The starting design was an 83-residue helical minibinder directed at a bacterial HTH merR-type domain-containing protein. It could not be placed on this target with confidence, so its contacts were undefined. All structures and outcomes described here were computed, and none was measured in the laboratory.

Target sequence: MLYSMKQTCQKVGMTYEALKFYCNQGLVPNVKRDKNNYRVFDEHDIEWIKGLICLKRCGMSLADMKHYLALCLKGKSSIPQRKEILTKQRDFLVKKMENLQEDIAYIDGKQNYYDDVLSGKIQYTSNLIHTDEE

Starting binder sequence: DESDDDEDDKLFLPFAILSEAMAKNGVNPRTALAIVIELLRIAIRRGGVSPERFGRAVFSEFLLDFPELSSVTSDEFLEILAQ

Here is the predicted structure of the unmutated complex.
Amino acid sequence: MLYSMKQTCQKVGMTYEALKFYCNQGLVPNVKRDKNNYRVFDEHDIEWIKGLICLKRCGMSLADMKHYLALCLKGKSSIPQRKEILTKQRDFLVKKMENLQEDIAYIDGKQNYYDDVLSGKIQYTSNLIHTDEE
Amino acid sequence: DESDDDEDDKLFLPFAILSEAMAKNGVNPRTALAIVIELLRIAIRRGGVSPERFGRAVFSEFLLDFPELSSVTSDEFLEILAQ
Repeated sequence: MLYSMKQTCQKVGMTYEALKFYCNQGLVPNVKRDKNNYRVFDEHDIEWIKGLICLKRCGMSLADMKHYLALCLKGKSSIPQRKEILTKQRDFLVKKMENLQEDIAYIDGKQNYYDDVLSGKIQYTSNLIHTDEE
Repeated sequence: DESDDDEDDKLFLPFAILSEAMAKNGVNPRTALAIVIELLRIAIRRGGVSPERFGRAVFSEFLLDFPELSSVTSDEFLEILAQ
């Protein structure tokens, strides 16, 4: 089945201008044109574009995605290089997740402290104001 | 059709590159959004690009770099852009 630009945008969740930009950058390499010179996309193109969106969201730059595409076009022989690229990106995301987990733990600690103060389990203290002072 | 789009493509690329650079350098997402909005206002005013078509495309691409702001809809973005 072949899809128009508009149909493809709806299927992959892109704006027309963004999809046109990706095509003009050479990031969708196998796109065909109909007899009126309009771009048409098949199911393989759709799945490739969805993959690009995911890679971008993972933090890959447009330049990185072009390099990844160039490797994909070489076929199976480039799989080790493709895996190396994805491993680096995965490691970056893991580090970001660990930092977010630390931030959540800090907030959880504050909430537990406030719960304990409100229940009377511990005394309120402050780094900003004096409590029980005169 | 493609000839009509060449000017928009020339402007879209700098916005996409800027978004990547801000995300890579850890720019605060709301600061990054404010920068993109101000540059879009200039592009609309001087470049004749469509606020709705071009603005939505730039914002959609921006959200790929700053997914933290995905709760902001493109309609909300366009309302802010029009201010």

Each mutant was made from the current lead, initially the starting design, and compared with it. All changes were in the binder.

## Mutant 1: L64M

L64, in the binder's third helix, had no assignable contacts and was replaced by the more flexible methionine. Binding was evaluated for L64M, which was predicted to hurt it. The mutant also lacked a reliable pose, leaving no structural explanation, and the change was dropped.

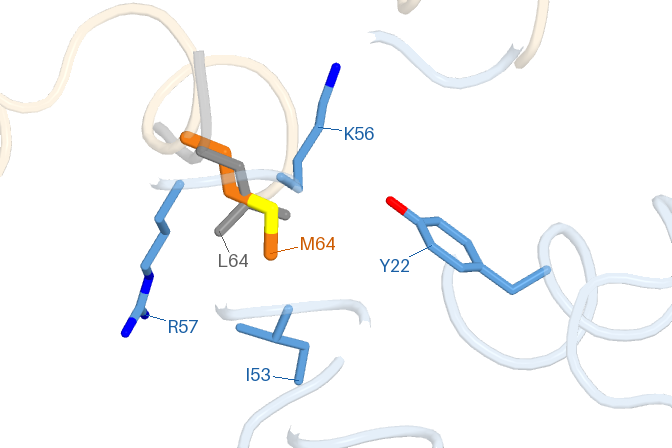
L64M with target Y22, I53, K56 and R57; in the close-ups, the old side chain is gray, the new one orange and target residues blue. These views use one predicted model apiece and draw its polar contacts as dashes; the discussion ignores those that don't recur across predictions.

## Mutant 2: A57R

A57R put a long, positive side chain in place of a third-helix alanine whose partners were unknown. The predicted effect was a looser hold on the target. Either bulk or charge may have been responsible, but the placement remained too uncertain to tell.

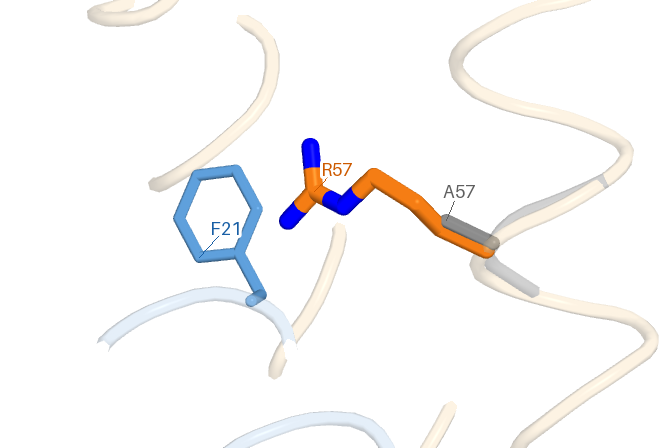
A57R with target F21, the old binder overlaid on the new pose.

## Mutant 3: V27I/R41K/L64E

Conservative changes at V27 in a loop and R41 in the second helix were combined with an acid in place of L64. None of the original residues had defined contacts. The variant's computed binding was weaker than that of the current lead. It had no dependable pose either, and the loss could not be assigned to any one change.

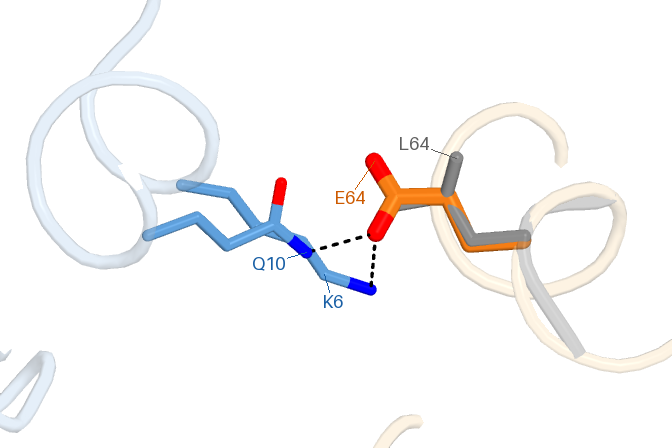
L64E with target K6 and Q10, the old binder overlaid on the new pose.

## Mutant 4: D9Q

D9, a first-helix residue with no established partners, became a longer, neutral glutamine. According to the prediction, D9Q made the binder better at holding the target. The complex now had a defined pose, in which Q9 hydrogen-bonded to target N24 and to the backbone of target E17 and F21, while resting against K20 and F21. The amide probably suited this site because it reaches farther than aspartate and can donate hydrogen bonds to backbone carbonyls. This mutant became the current lead.

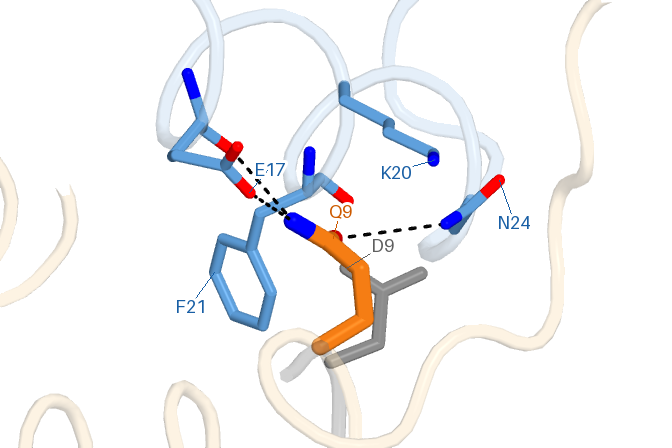
D9Q with target E17, K20, F21 and N24.

## Mutant 5: Q9D/E61W/P67D

Q9, with its hydrogen-bond network, reverted to aspartate. Also replaced were third-helix E61, which lay against target A18 and Y22 and hydrogen-bonded to Y22, and loop residue P67, which grazed target R57. For Q9D/E61W/P67D, the predicted binding verdict was neutral.

D9 contacted only target N24, W61 packed against target F21, Y22 and K56, and D67 still grazed R57. Binder E20 lost contact with target L62. The large tryptophan ring may have offset the losses at position 9, although it was not tested alone. None of these changes was kept.

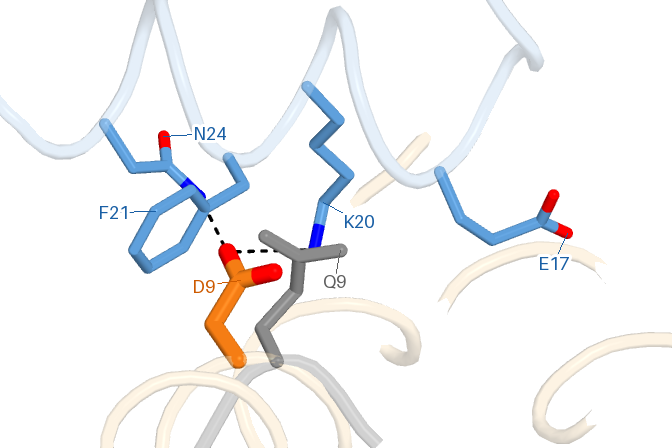
Q9D with target E17, K20, F21 and N24.

## Mutant 6: E2K

E2K reversed the charge of a residue in the binder's N-terminal loop that formed a salt bridge with target R39. The change was predicted to improve affinity greatly. K2 made no persistent contact with the target, so the contacts did not explain the gain. The mutant, carrying E2K/D9Q, became the current lead.

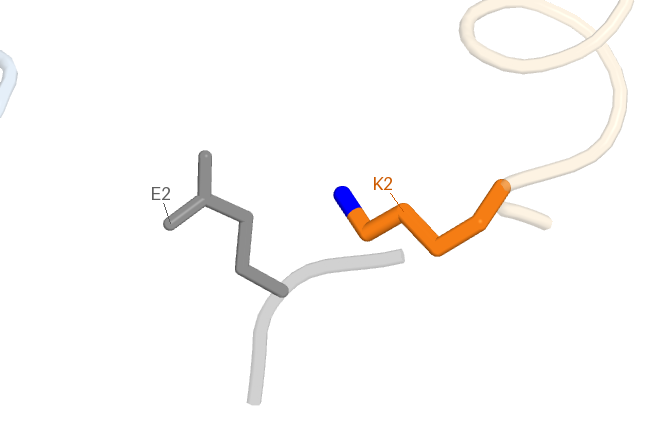
E2K, with the old binder overlaid on the new pose and no target residue near enough to draw.

## Mutant 7: K2E/A16F/I17L

K2, which had no lasting partner, returned to glutamate alongside two changes in the first helix. There, A16 rested on target F21 and I17 only brushed target L62. When binding was evaluated, K2E/A16F/I17L was predicted to help by a large margin.

F16 packed against target F21, Y22, K56 and L62, L17 settled against L62, and E2 lightly touched target Y16 and K20. Target E17 gained a hydrogen bond from binder Q9 and packing from binder F12, though the like-charged binder D6 also came close. Binder E20 lost its salt bridge to target K56 and its contact with L62. The phenyl ring plausibly filled a largely hydrophobic space that alanine had left open, but this mutant alone could not apportion the credit. All three changes were carried forward.

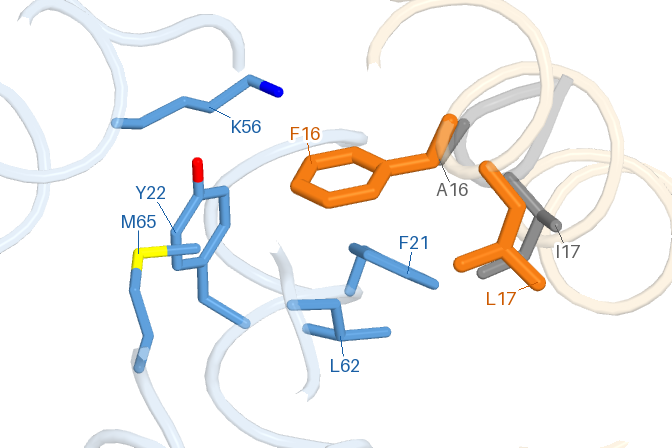
A16F and I17L with target F21, Y22, K56, L62 and M65.

## Mutant 8: D65E

D65, in the third helix, formed a salt bridge with target K56, and D65E lengthened it by one methylene. The modelled effect on the binder's hold was to loosen it. E65 kept the salt bridge and added packing against K56, so the contacts offered no clear reason. Ordering a more flexible side chain may have carried a cost. D65 was retained.

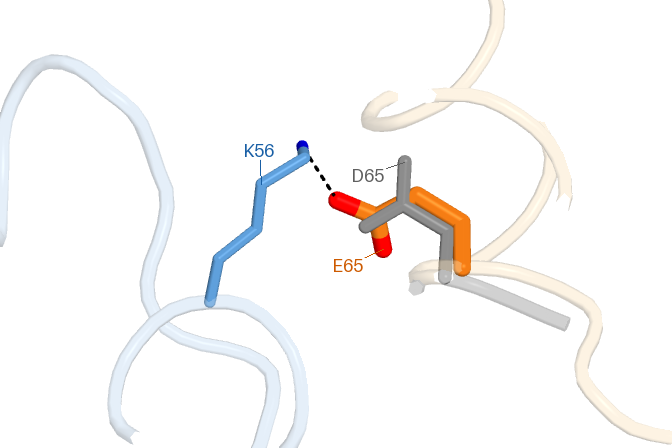
D65E with target K56.

## Mutant 9: F12S

F12, in the first helix, lay against target E17, A18 and F21 and was changed to a small, polar serine. This variant's predicted binding was far weaker than that of the current lead. The binder could no longer be positioned reliably, suggesting that the ring had supplied nonpolar surface needed to anchor the helix.

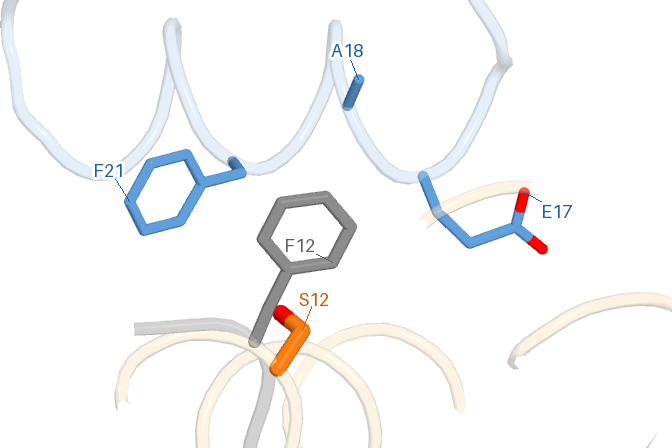
F12S with target E17, A18 and F21.

## Mutant 10: F12D

The same ring, covering target E17, A18 and F21, was next replaced by aspartate. According to the prediction, F12D made the binder much worse at holding the target. Again no trustworthy pose emerged. Repulsion from target E17 may have contributed, but neutral serine had also fared badly, making loss of the ring the likelier shared cause. F12 stayed.

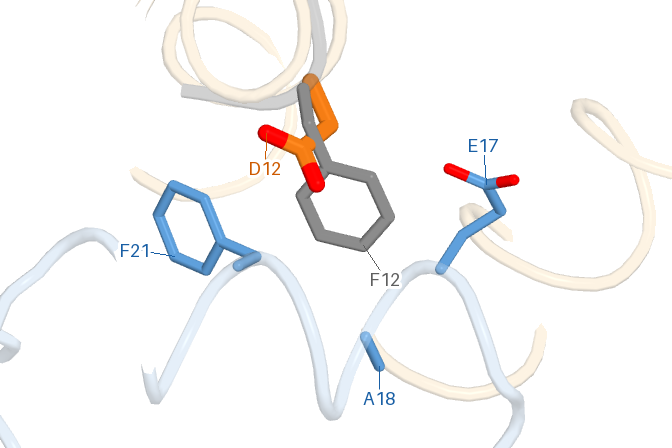
F12D with target E17, A18 and F21, the mutant overlaid on the earlier design's pose.

## Mutant 11: E2Q

E2Q removed the charge from the loop glutamate that skimmed target Y16 and K20. The computed verdict on binding was neutral. Q2 had no consistent partner, and target R57 packed against binder P67 instead of L64. The negative charge at position 2 appeared dispensable in this background, and the current lead was unchanged.

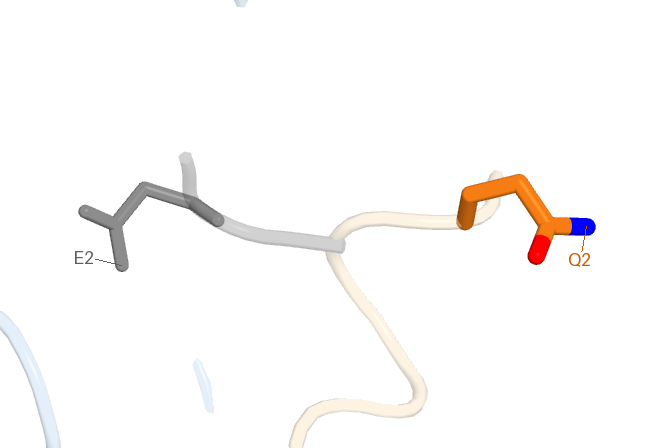
E2Q, with the old binder overlaid on the new pose and no target residue within drawing range.

## Mutant 12: D4P

D4, in the N-terminal loop, made glancing contact with target N24 and R39 and was replaced by proline, which restricts the backbone. D4P left predicted affinity about as it was. P4 did not engage the target steadily, binder S3 lost its backbone hydrogen bond to target K20, and binder F12 lost contact with target E17. These interactions seemed to matter little, and the change was not adopted.

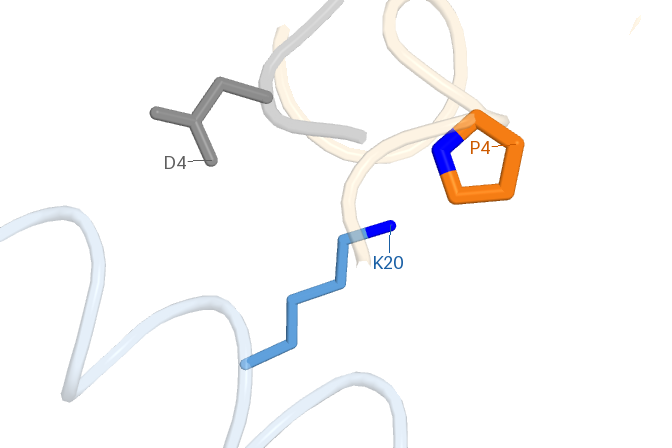
D4P with target K20, the old binder overlaid on the new pose.

## Mutant 13: D1N

The binder's first residue, which just reached target K20, was changed from an acid to its amide. On evaluation, D1N neither helped nor hurt predicted binding. N1 kept the marginal contact, binder P67 met target R57, and binder D6 no longer sat near target E17. The terminus was probably too loosely engaged for its charge to count, and D1 remained.

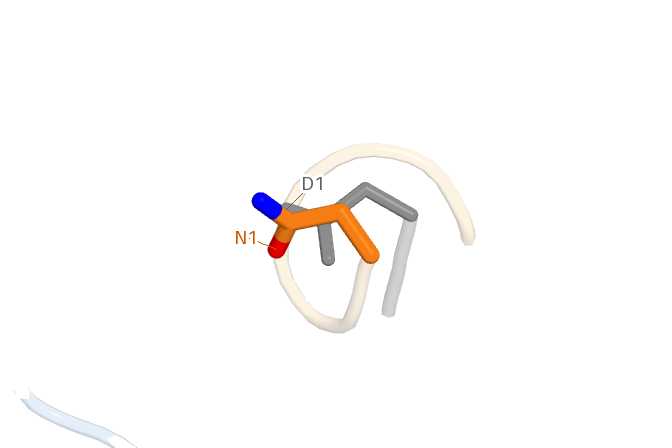
D1N, with no target residue close enough to draw.

## Mutant 14: L69M

L69, in the loop after the third helix, had no regular contact with the target and was changed to methionine. The modelled hold was neither tighter nor looser. M69 likewise found no stable partner, consistent with a position outside the interface, and binder L64 lost its packing against target R57. The change was not carried forward.

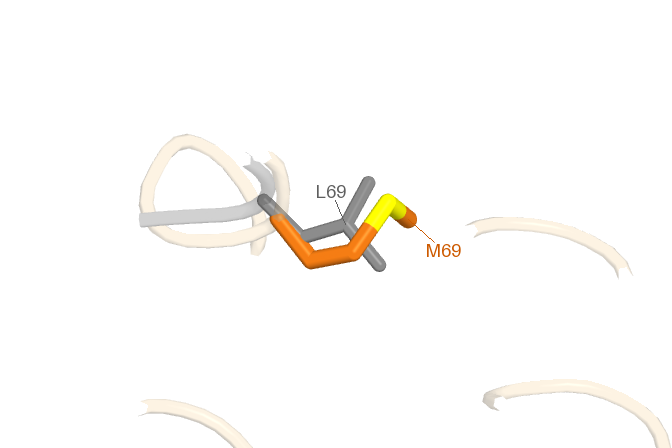
L69M, with no target residue near enough to show.

## Mutant 15: Q9D/F12D/F16A

Three first-helix residues were changed together. Q9 hydrogen-bonded to target E17, F21 and N24, F12 covered target E17, A18 and F21, and F16 sat against target F21, Y22, K56 and L62. The triple mutant's computed binding was far weaker than that of the current lead. No pose could be assigned with confidence, probably because much of the surface gripping target F21 had been removed. F12D alone had produced a similar outcome, so the shares of the other changes were unclear.

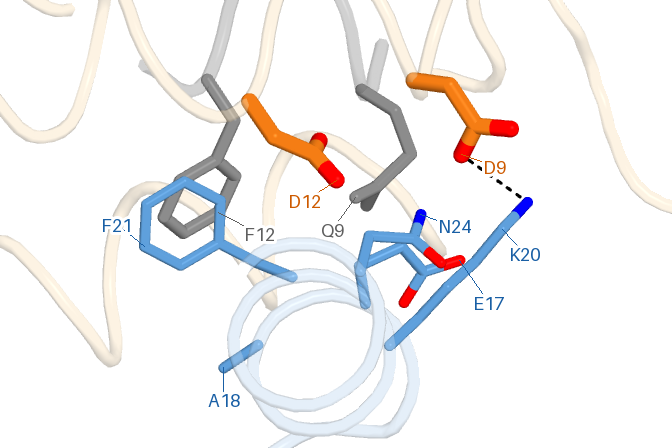
Q9D and F12D with target E17, A18, K20, F21 and N24.

## Mutant 16: F16V

F16V substituted a small, branched side chain for the ring that spanned target F21, Y22, K56 and L62. In the prediction, it made the binder much worse at holding the target. V16 still touched F21 and L62 but fell short of Y22 and K56, and binder Q9 lost a hydrogen bond to target E17. Binder E20 regained its salt bridge to K56 and packed against K56 and L62, while binder D6 and D8 were no longer near E17. These adjustments apparently could not replace the ring.

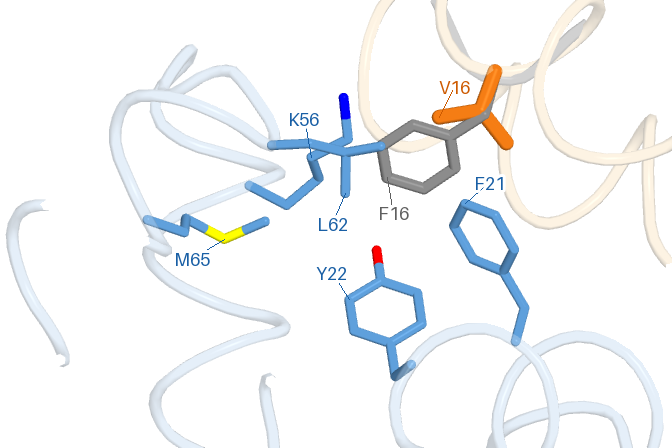
F16V with target F21, Y22, K56, L62 and M65.

## Mutant 17: F16I

Isoleucine, one carbon larger than valine, replaced the same ring between target F21, Y22, K56 and L62. For F16I, the predicted binding verdict was unfavorable, though less severely so than for F16V. I16 also reached only F21 and L62. Binder D5 gained packing and a salt bridge with target K20 and replaced D6 near target E17, while binder S3 lost its bond to K20 and F12 its contact with E17. The order of phenylalanine, isoleucine and valine suggested that this site rewarded side-chain volume and reach. F16 was retained.

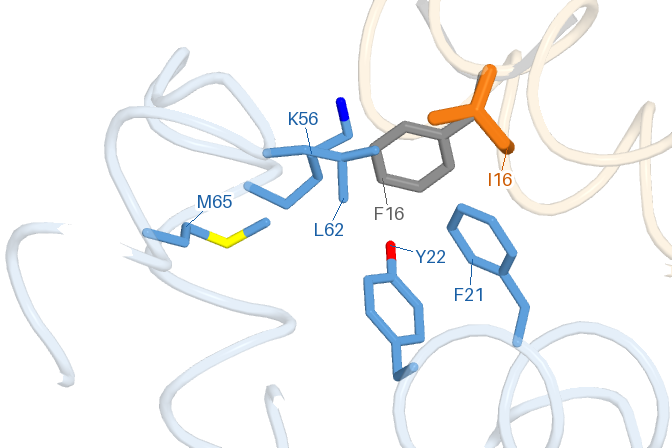
F16I with target F21, Y22, K56, L62 and M65.

## The highest-ranked design and its interface

Mutant 7 ranked best overall. It differed from the starting design by D9Q/A16F/I17L, had a confidently modelled interface and was predicted to bind far better.

Final binder sequence: DESDDDEDQKLFLPFFLLSEAMAKNGVNPRTALAIVIELLRIAIRRGGVSPERFGRAVFSEFLLDFPELSSVTSDEFLEILAQ

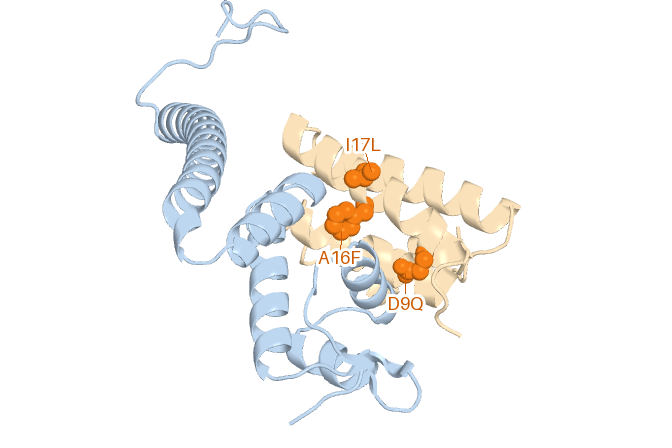
The whole final complex, with the target pale blue, the binder pale orange and the side chains changed by D9Q/A16F/I17L as orange spheres.

The predictions favored a binder whose first helix enclosed target F21 with Q9, F12, L13 and F16. Position 9 did best with a neutral amide able to hydrogen-bond to the target backbone and N24. Positions 12 and 16 favored large aromatic side chains, the first covering target E17 and A18 and the second extending to Y22, K56 and L62. Farther along, binder L17 packed against target L62, and binder E20 lay against target S61 and hydrogen-bonded to the L62 backbone, although neither was tested alone.

The third helix completed the interface. Binder R53 and D65 formed salt bridges with target E17 and K56, respectively, and binder E61 hydrogen-bonded to target Y22. The small binder A57 fitted against target T15 and E17, and binder L64 against target I53, K56 and R57. Aspartate was preferred to glutamate at position 65. Alanine was preferred to arginine at 57 and leucine to methionine at 64, though both comparisons lacked a reliable pose.

The predictions argued most strongly against small polar or acidic residues at position 12 and against shrinking the side chain at 16. With both rings present, the loop changes at positions 1, 2, 4 and 69 made little difference, and added salt bridges did not make up for lost aromatic packing around target F21.